# Nanobody substitutions against the hydrogenase accessory protein HypC

The nanobody covers a surface of the probable bacterial hydrogenase accessory protein HypC that is made mostly of loops, with an arginine and a phenylalanine contributed by strands. Acidic and hydrophobic side chains lie side by side there.

Target sequence: MCLAIPMRVTKVEGDPDDFTTNQIATVDVDGISKEIRLDIVDHWPSIGDYLIIHAGFAIHSLEPKEAERNLELLRELAASTPDELLYKIP

Starting nanobody: EVQLLESGGGEVQPGGSLRLSCAASGFTISSSIVSWYRQAPGKQREWVSTIRVFDRKSYAESVKGRFTISRDNAKNTLYLQMSSLRAEDTAVYYCAKHELDEDRPNMESPIYWGQGTLVTVKP

Residues are numbered sequentially along each chain, not by an antibody scheme. At the start, all three of the binder's CDR loops and its framework residue Trp47 touch the target, mainly along its stretches Pro16 to Gln23, Arg37 to Asp42 and Gly56 to His60. Every structure and outcome here is a computer prediction, not a measurement. Each mutant is made from, and compared with, the best design so far, called the current lead.

## H98F

What happens when His98 in the binder's CDR3 becomes phenylalanine?

The mutant ranks lower than the start. His98 rests against target Phe19, but the mutant cannot be placed reliably on the target, so its contacts offer no explanation.

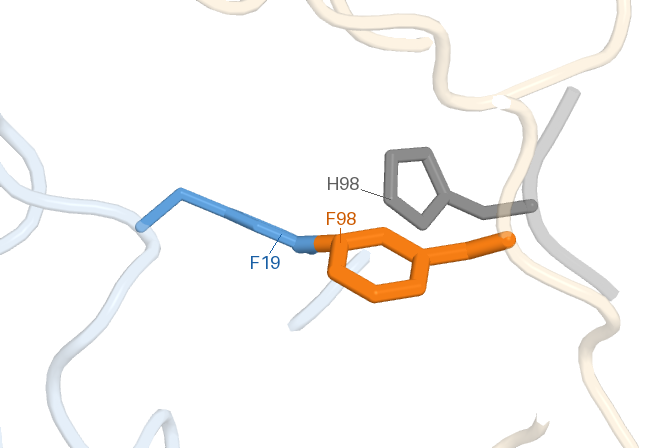
H98F beside target Phe19, with the old side chain in gray, the new one in orange and the target in blue. Each close-up shows one of several predicted models, with close polar atoms joined by dashes; only those that persist from model to model count as bonds in the text.

## R52Q

How does glutamine compare with arginine at position 52 of CDR2?

It brings a large predicted gain, and this mutant becomes the current lead. Like arginine, Gln52 touches target Phe19 and hydrogen-bonds to target Gln23 and the Asp39 backbone. It gives up the bond to the backbone of target Pro16, but binder Arg56 now bonds to both of those backbones. A shorter, neutral side chain may let Arg56 settle in without a competing positive charge.

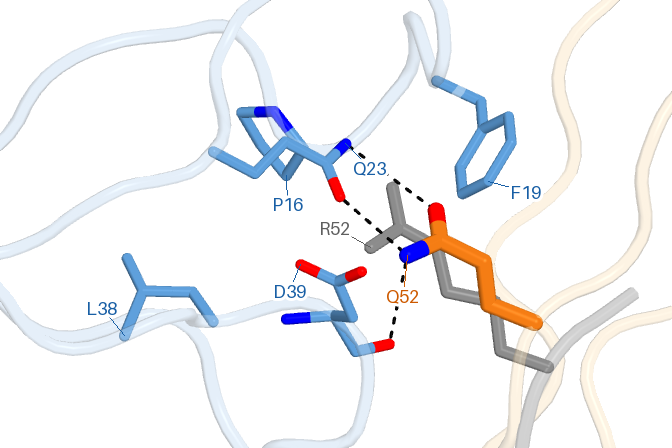
R52Q among target Pro16, Phe19, Gln23 and Asp39.

## H98Y

What does tyrosine do in place of binder His98?

The ranking is essentially unchanged, and histidine stays. Either ring lies against target Phe19. Elsewhere, binder Asn106 gains a hydrogen bond to target Asp39, while binder Glu102 loses one to target Arg37. Since phenylalanine fares worse, though in a different background, this position may prefer a ring with a polar group.

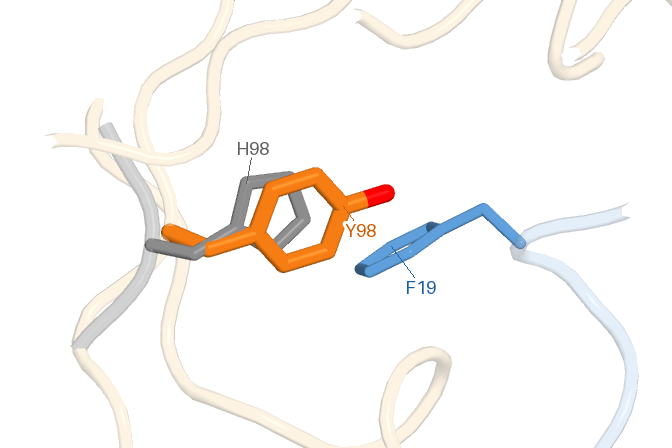
H98Y next to target Phe19.

## Q52N and N106S

What follows from shortening both Gln52 in CDR2 and Asn106 in CDR3?

Predicted affinity decreases sharply. Asn52 loses target Phe19 and Gln23 and turns toward Ile40 and the Val41 backbone. Ser106 trades hydrogen bonds with target Arg37 and the Phe19 backbone for bonds with Asp39. The hold on the target's Phe19 loop seems to loosen, but neither substitution can be blamed alone.

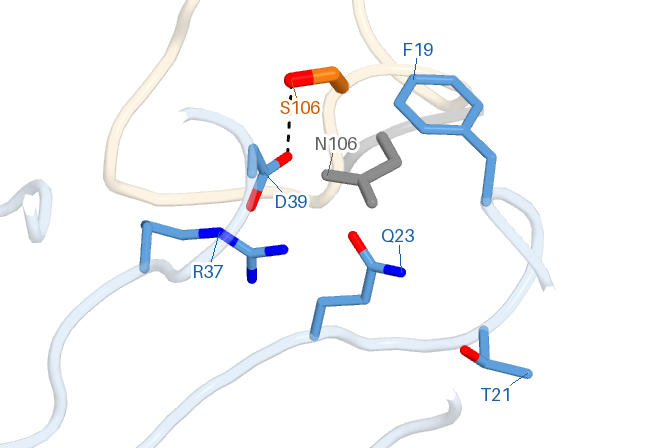
N106S with target Phe19, Arg37 and Asp39.

## N106Y

How does the binder respond to tyrosine at position 106?

It is predicted to bind more weakly. Tyr106 leans on target Phe19 and Asp39 but lacks asparagine's hydrogen bonds to the target's Phe19 backbone and Arg37. The backbone of binder Glu102 also lets go of that arginine. The ring may be too bulky for this part of CDR3.

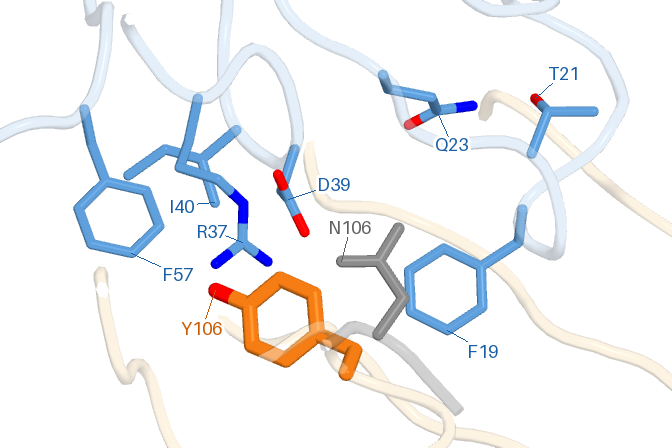
N106Y amid target Phe19, Arg37, Asp39 and Phe57.

## T50D

What if Thr50 in CDR2 becomes aspartate?

The result is a large predicted loss. Thr50 sits against target Phe19, and the mutant has no dependable modelled arrangement to compare. A plausible cause is the cost of burying a negative charge beside an aromatic ring on an already acidic loop.

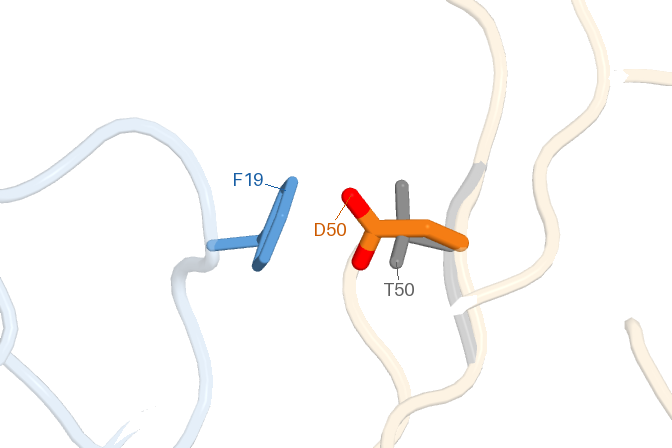
T50D near target Phe19, with the mutant laid onto the current lead's pose.

## N106P

How does proline fare in place of Asn106 in CDR3?

Predicted affinity increases, and N106P joins R52Q in the current lead. Pro106 contacts target Phe19 and Asp39 without asparagine's hydrogen bonds. The backbones of binder Asp101 and Glu102 release target Arg37, while Glu102 reaches target Gly56 and binder Arg56 bonds to target Gln23. Tyrosine touches the same residues as proline yet ranks lower, so the benefit may come from a compact ring that restrains the loop.

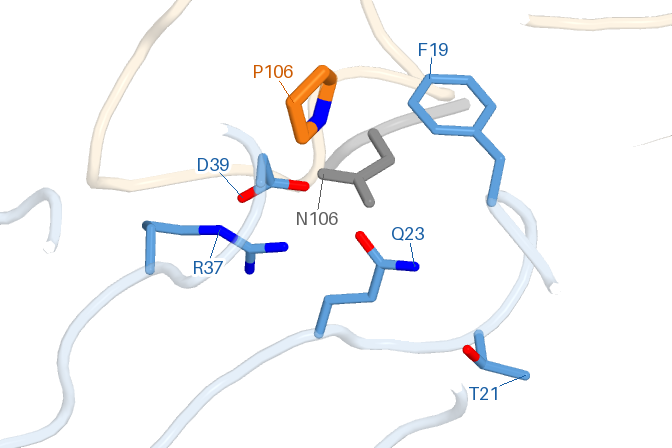
N106P alongside target Phe19, Arg37 and Asp39.

## V53P and D101Y

What comes of pairing proline at CDR2 position 53 with tyrosine at CDR3 position 101?

The mutant is predicted to bind more tightly, and both substitutions are carried forward. Pro53 meets target Ile40 as valine does, and Tyr101, like aspartate, only grazes target Arg37 and Phe57. Binder Ser58 gains a hydrogen bond to the backbone of target Asp18, although binder Arg56 loses bonds. These contacts do not clearly explain the gain. A stiffer CDR2 or less negative charge could help, but the two effects cannot be separated.

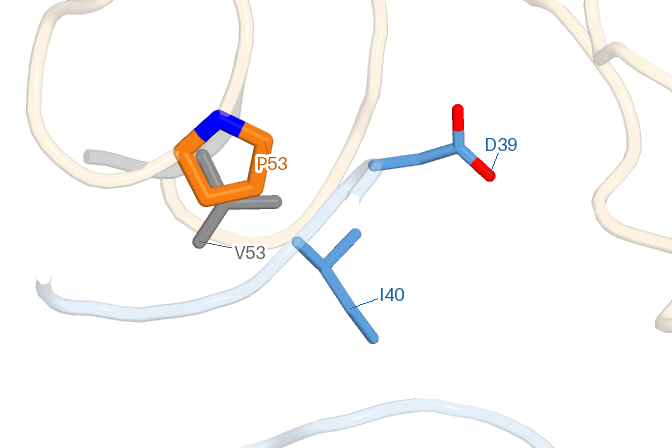
V53P beside target Asp39 and Ile40.

## E102D and M107P

What happens when CDR3 takes aspartate at 102 and proline at 107 together?

This mutant ranks far lower. In the current lead, Glu102 lies against target Gly56 and Phe57, and binder Met107 against target Phe19 and Thr20. Neither replacement keeps a lasting contact, and binder Trp47 also loses target Phe19, suggesting that this stretch of CDR3 pulls away and disturbs its neighbours.

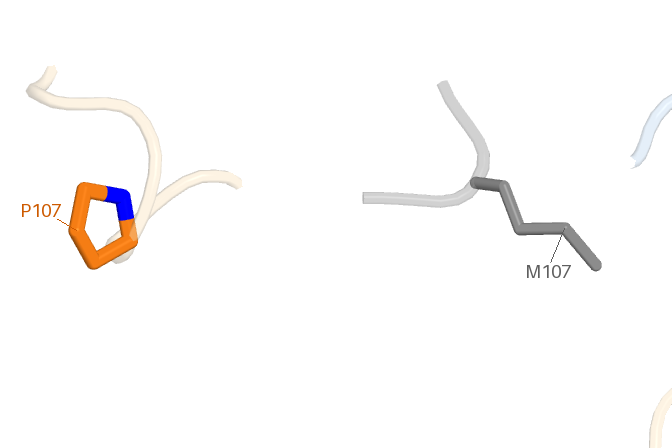
M107P with the earlier binder laid onto the new pose and no target residue near enough to draw.

## M107P

And what does M107P do by itself?

It gives a predicted loss, though a smaller one than the pair. Binder Pro107 still touches target Phe19 but no longer Thr20. Methionine's long, flexible side chain probably spans the two more easily.

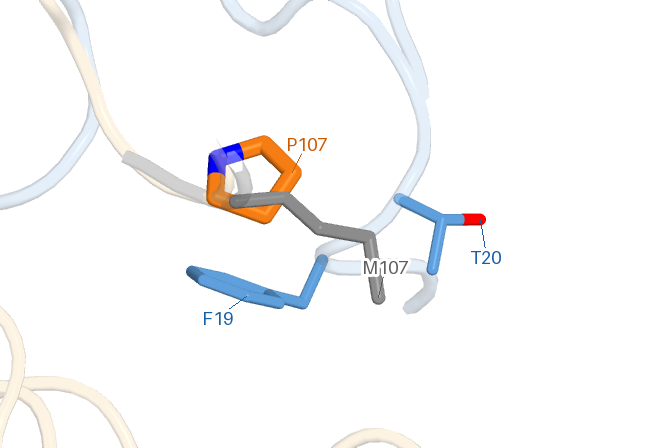
M107P with target Phe19 and Thr20.

## Q52W

What is the effect of tryptophan at CDR2 position 52?

Predicted affinity decreases. Trp52 presses against target Phe19, Gln23 and Asp39 but makes none of glutamine's hydrogen bonds, and binder Ile33 loses touch with target Ile40. Extra bulk appears to be a poor exchange for a well-placed amide.

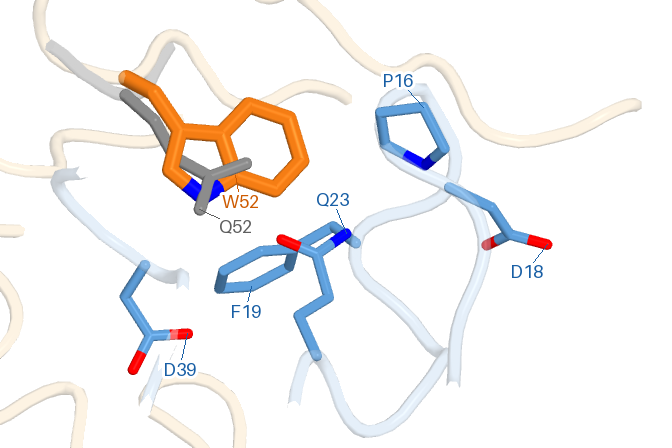
Q52W among target Phe19, Gln23 and Asp39.

## R56M and S58L

How does CDR2 respond to methionine at 56 and leucine at 58?

The mutant is predicted to bind far more weakly. In the current lead, Arg56 lies against target Pro16 and Trp44 and bonds to the target backbone at Leu38 and Asp39. Binder Ser58 bonds to the target backbone from Asp17 to Phe19. The mutant's placement is uncertain, but hydrophobic side chains could not supply those bonds. That may explain the loss, though each substitution's share is unknown.

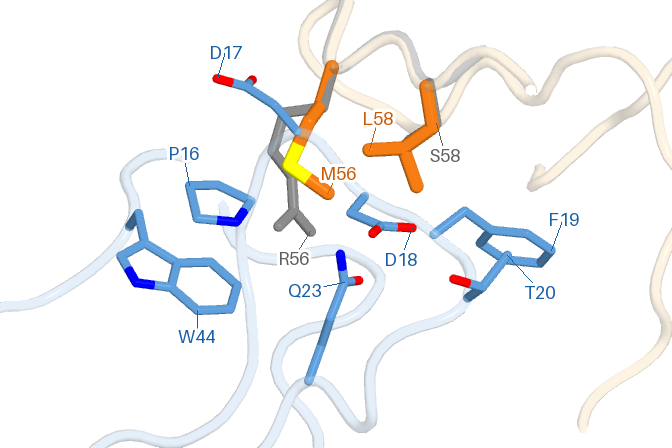
R56M and S58L laid onto the current lead's pose, near target Pro16 to Thr20 and Trp44.

## R104K

Does it matter whether CDR3 position 104 holds arginine or lysine?

The two rank about level, and arginine is kept. Both only brush target Arg37, so a swap that preserves the charge probably has little to disturb.

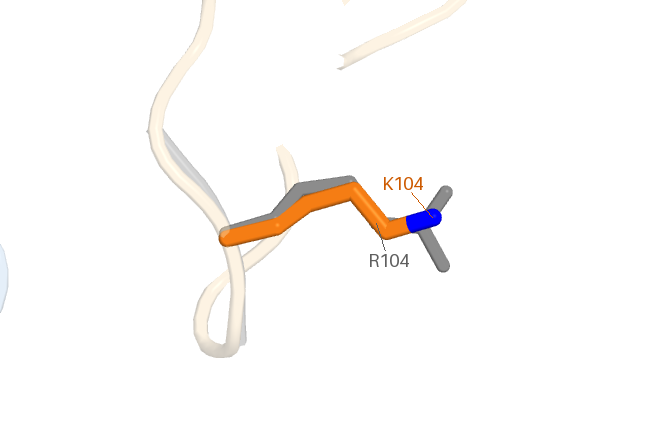
R104K, with no target residue close enough to show.

## Q52L

What if binder Gln52 becomes leucine, similar in size but nonpolar?

A large predicted loss follows. Leu52 touches target Phe19 and Asp39 but cannot hydrogen-bond to the target's Gln23 or Asp39 backbone. Binder Arg56 gains bonds, evidently without making up the difference. Together with the tryptophan result, this suggests that glutamine's polar tip matters as well as its size.

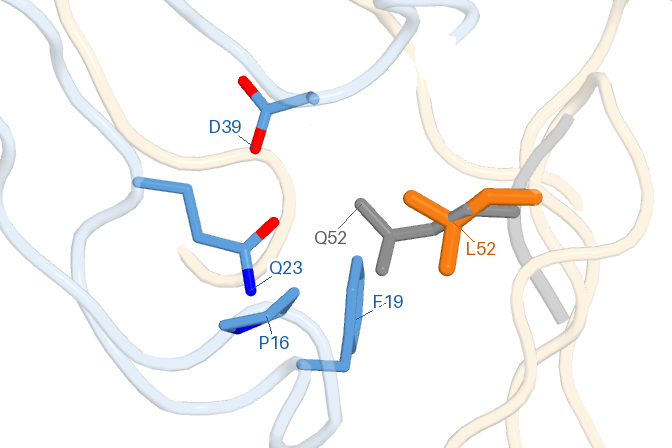
Q52L beside target Pro16, Phe19, Gln23 and Asp39.

## T50Y

How does tyrosine compare with threonine at CDR2 position 50?

It ranks far lower. Both residues contact target Phe19, so the contacts alone do not account for the drop. With aspartate also faring badly, the site may need a side chain that is both small and uncharged.

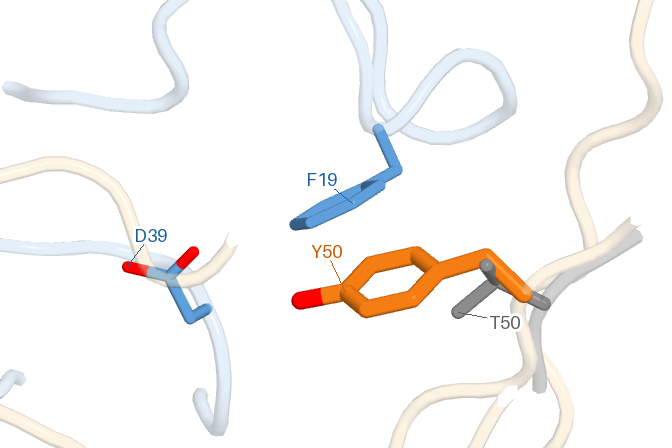
T50Y next to target Phe19 and Asp39.

## I33L and E102L

What do leucines at CDR1 position 33 and CDR3 position 102 bring?

They bring a predicted loss. Leu33 keeps target Phe19 and Asp39 but misses Ile40, while binder Leu102 retains glutamate's contacts with target Gly56 and Phe57. Binder Trp47 slips off target Phe19. Poorer hydrophobic packing is a possible cause, but it cannot be assigned to either substitution.

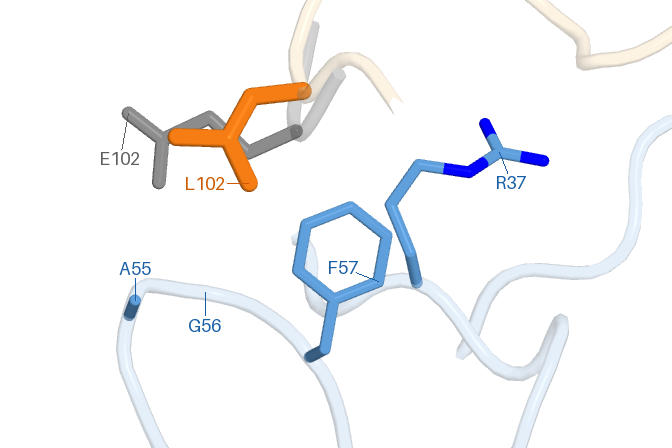
E102L with target Arg37, Ala55, Gly56 and Phe57.

## E102D

What does E102D do on its own?

Predicted affinity holds about steady, and glutamate remains. Binder Asp102 still reaches target Gly56 and Phe57, although binder Ile33 loses target Ile40. The shorter acid thus seems costly only in company with M107P.

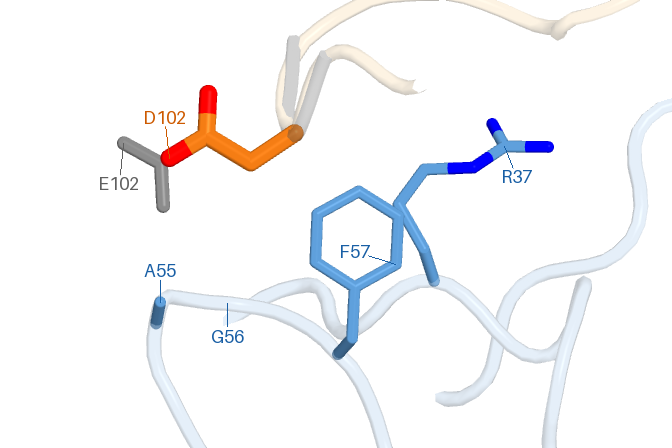
E102D near target Arg37, Ala55, Gly56 and Phe57.

## F54Q and M107W

What results from glutamine at CDR2 position 54 combined with tryptophan at CDR3 position 107?

Predicted affinity decreases greatly. Phe54 rests on target Val41 and Asp42, whereas glutamine leaves Val41, touches target Asp42 and His43, and bonds to the target's Trp44 backbone. Binder Trp107 adds target Thr21 and Asn22 to methionine's contacts, but binder Trp47 loses target Phe19. Lost hydrophobic contact or crowding by tryptophan could each be responsible.

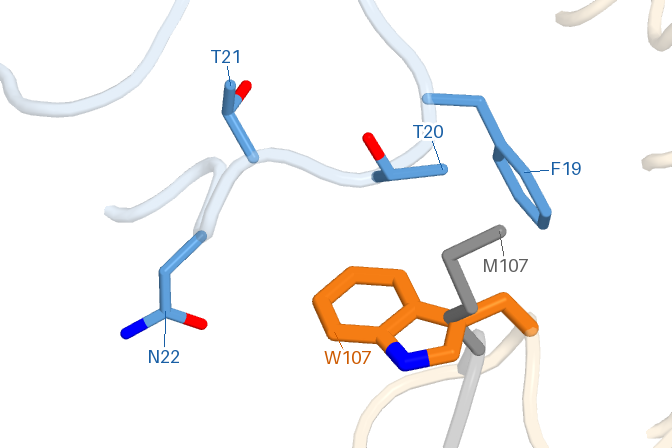
M107W along target Phe19, Thr20, Thr21 and Asn22.

## The design with R52Q, V53P, D101Y and N106P

The best design overall carries these four substitutions. It ranks far higher than the start, and its interface is modelled with confidence.

Final sequence: EVQLLESGGGEVQPGGSLRLSCAASGFTISSSIVSWYRQAPGKQREWVSTIQPFDRKSYAESVKGRFTISRDNAKNTLYLQMSSLRAEDTAVYYCAKHELYEDRPPMESPIYWGQGTLVTVKP

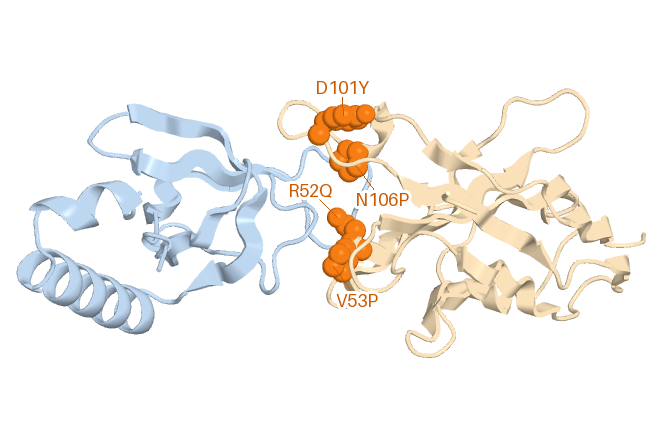
The whole final complex, with the target in pale blue, the binder in pale orange and the side chains of R52Q, V53P, D101Y and N106P as orange spheres.

## What does HypC want from a binder?

The predictions favor a close-fitting pocket around target Phe19, built from binder Ile33, Trp47, Thr50, Gln52, Ser58, His98, Pro106 and Met107. The clearest preferences are a small, uncharged residue at 50 and glutamine at 52, whose amide reaches target Gln23 and the Asp39 backbone. Compact proline suits 106, flexible methionine suits 107, and either histidine or tyrosine serves at 98.

Around this pocket, the predictions favor keeping binder Arg56 and Ser58 for hydrogen bonds to the target backbone, and nonpolar Ile33, Pro53 and Phe54 over target Ile40 and Val41, although that evidence comes from paired substitutions. Binder positions 102 and 104 each tolerate a conservative swap.

The choices to avoid, on these predictions, are an acid or a large ring at 50, arginine or hydrophobic residues at 52, phenylalanine at 98, tyrosine at 106 and proline at 107, especially together with aspartate at 102.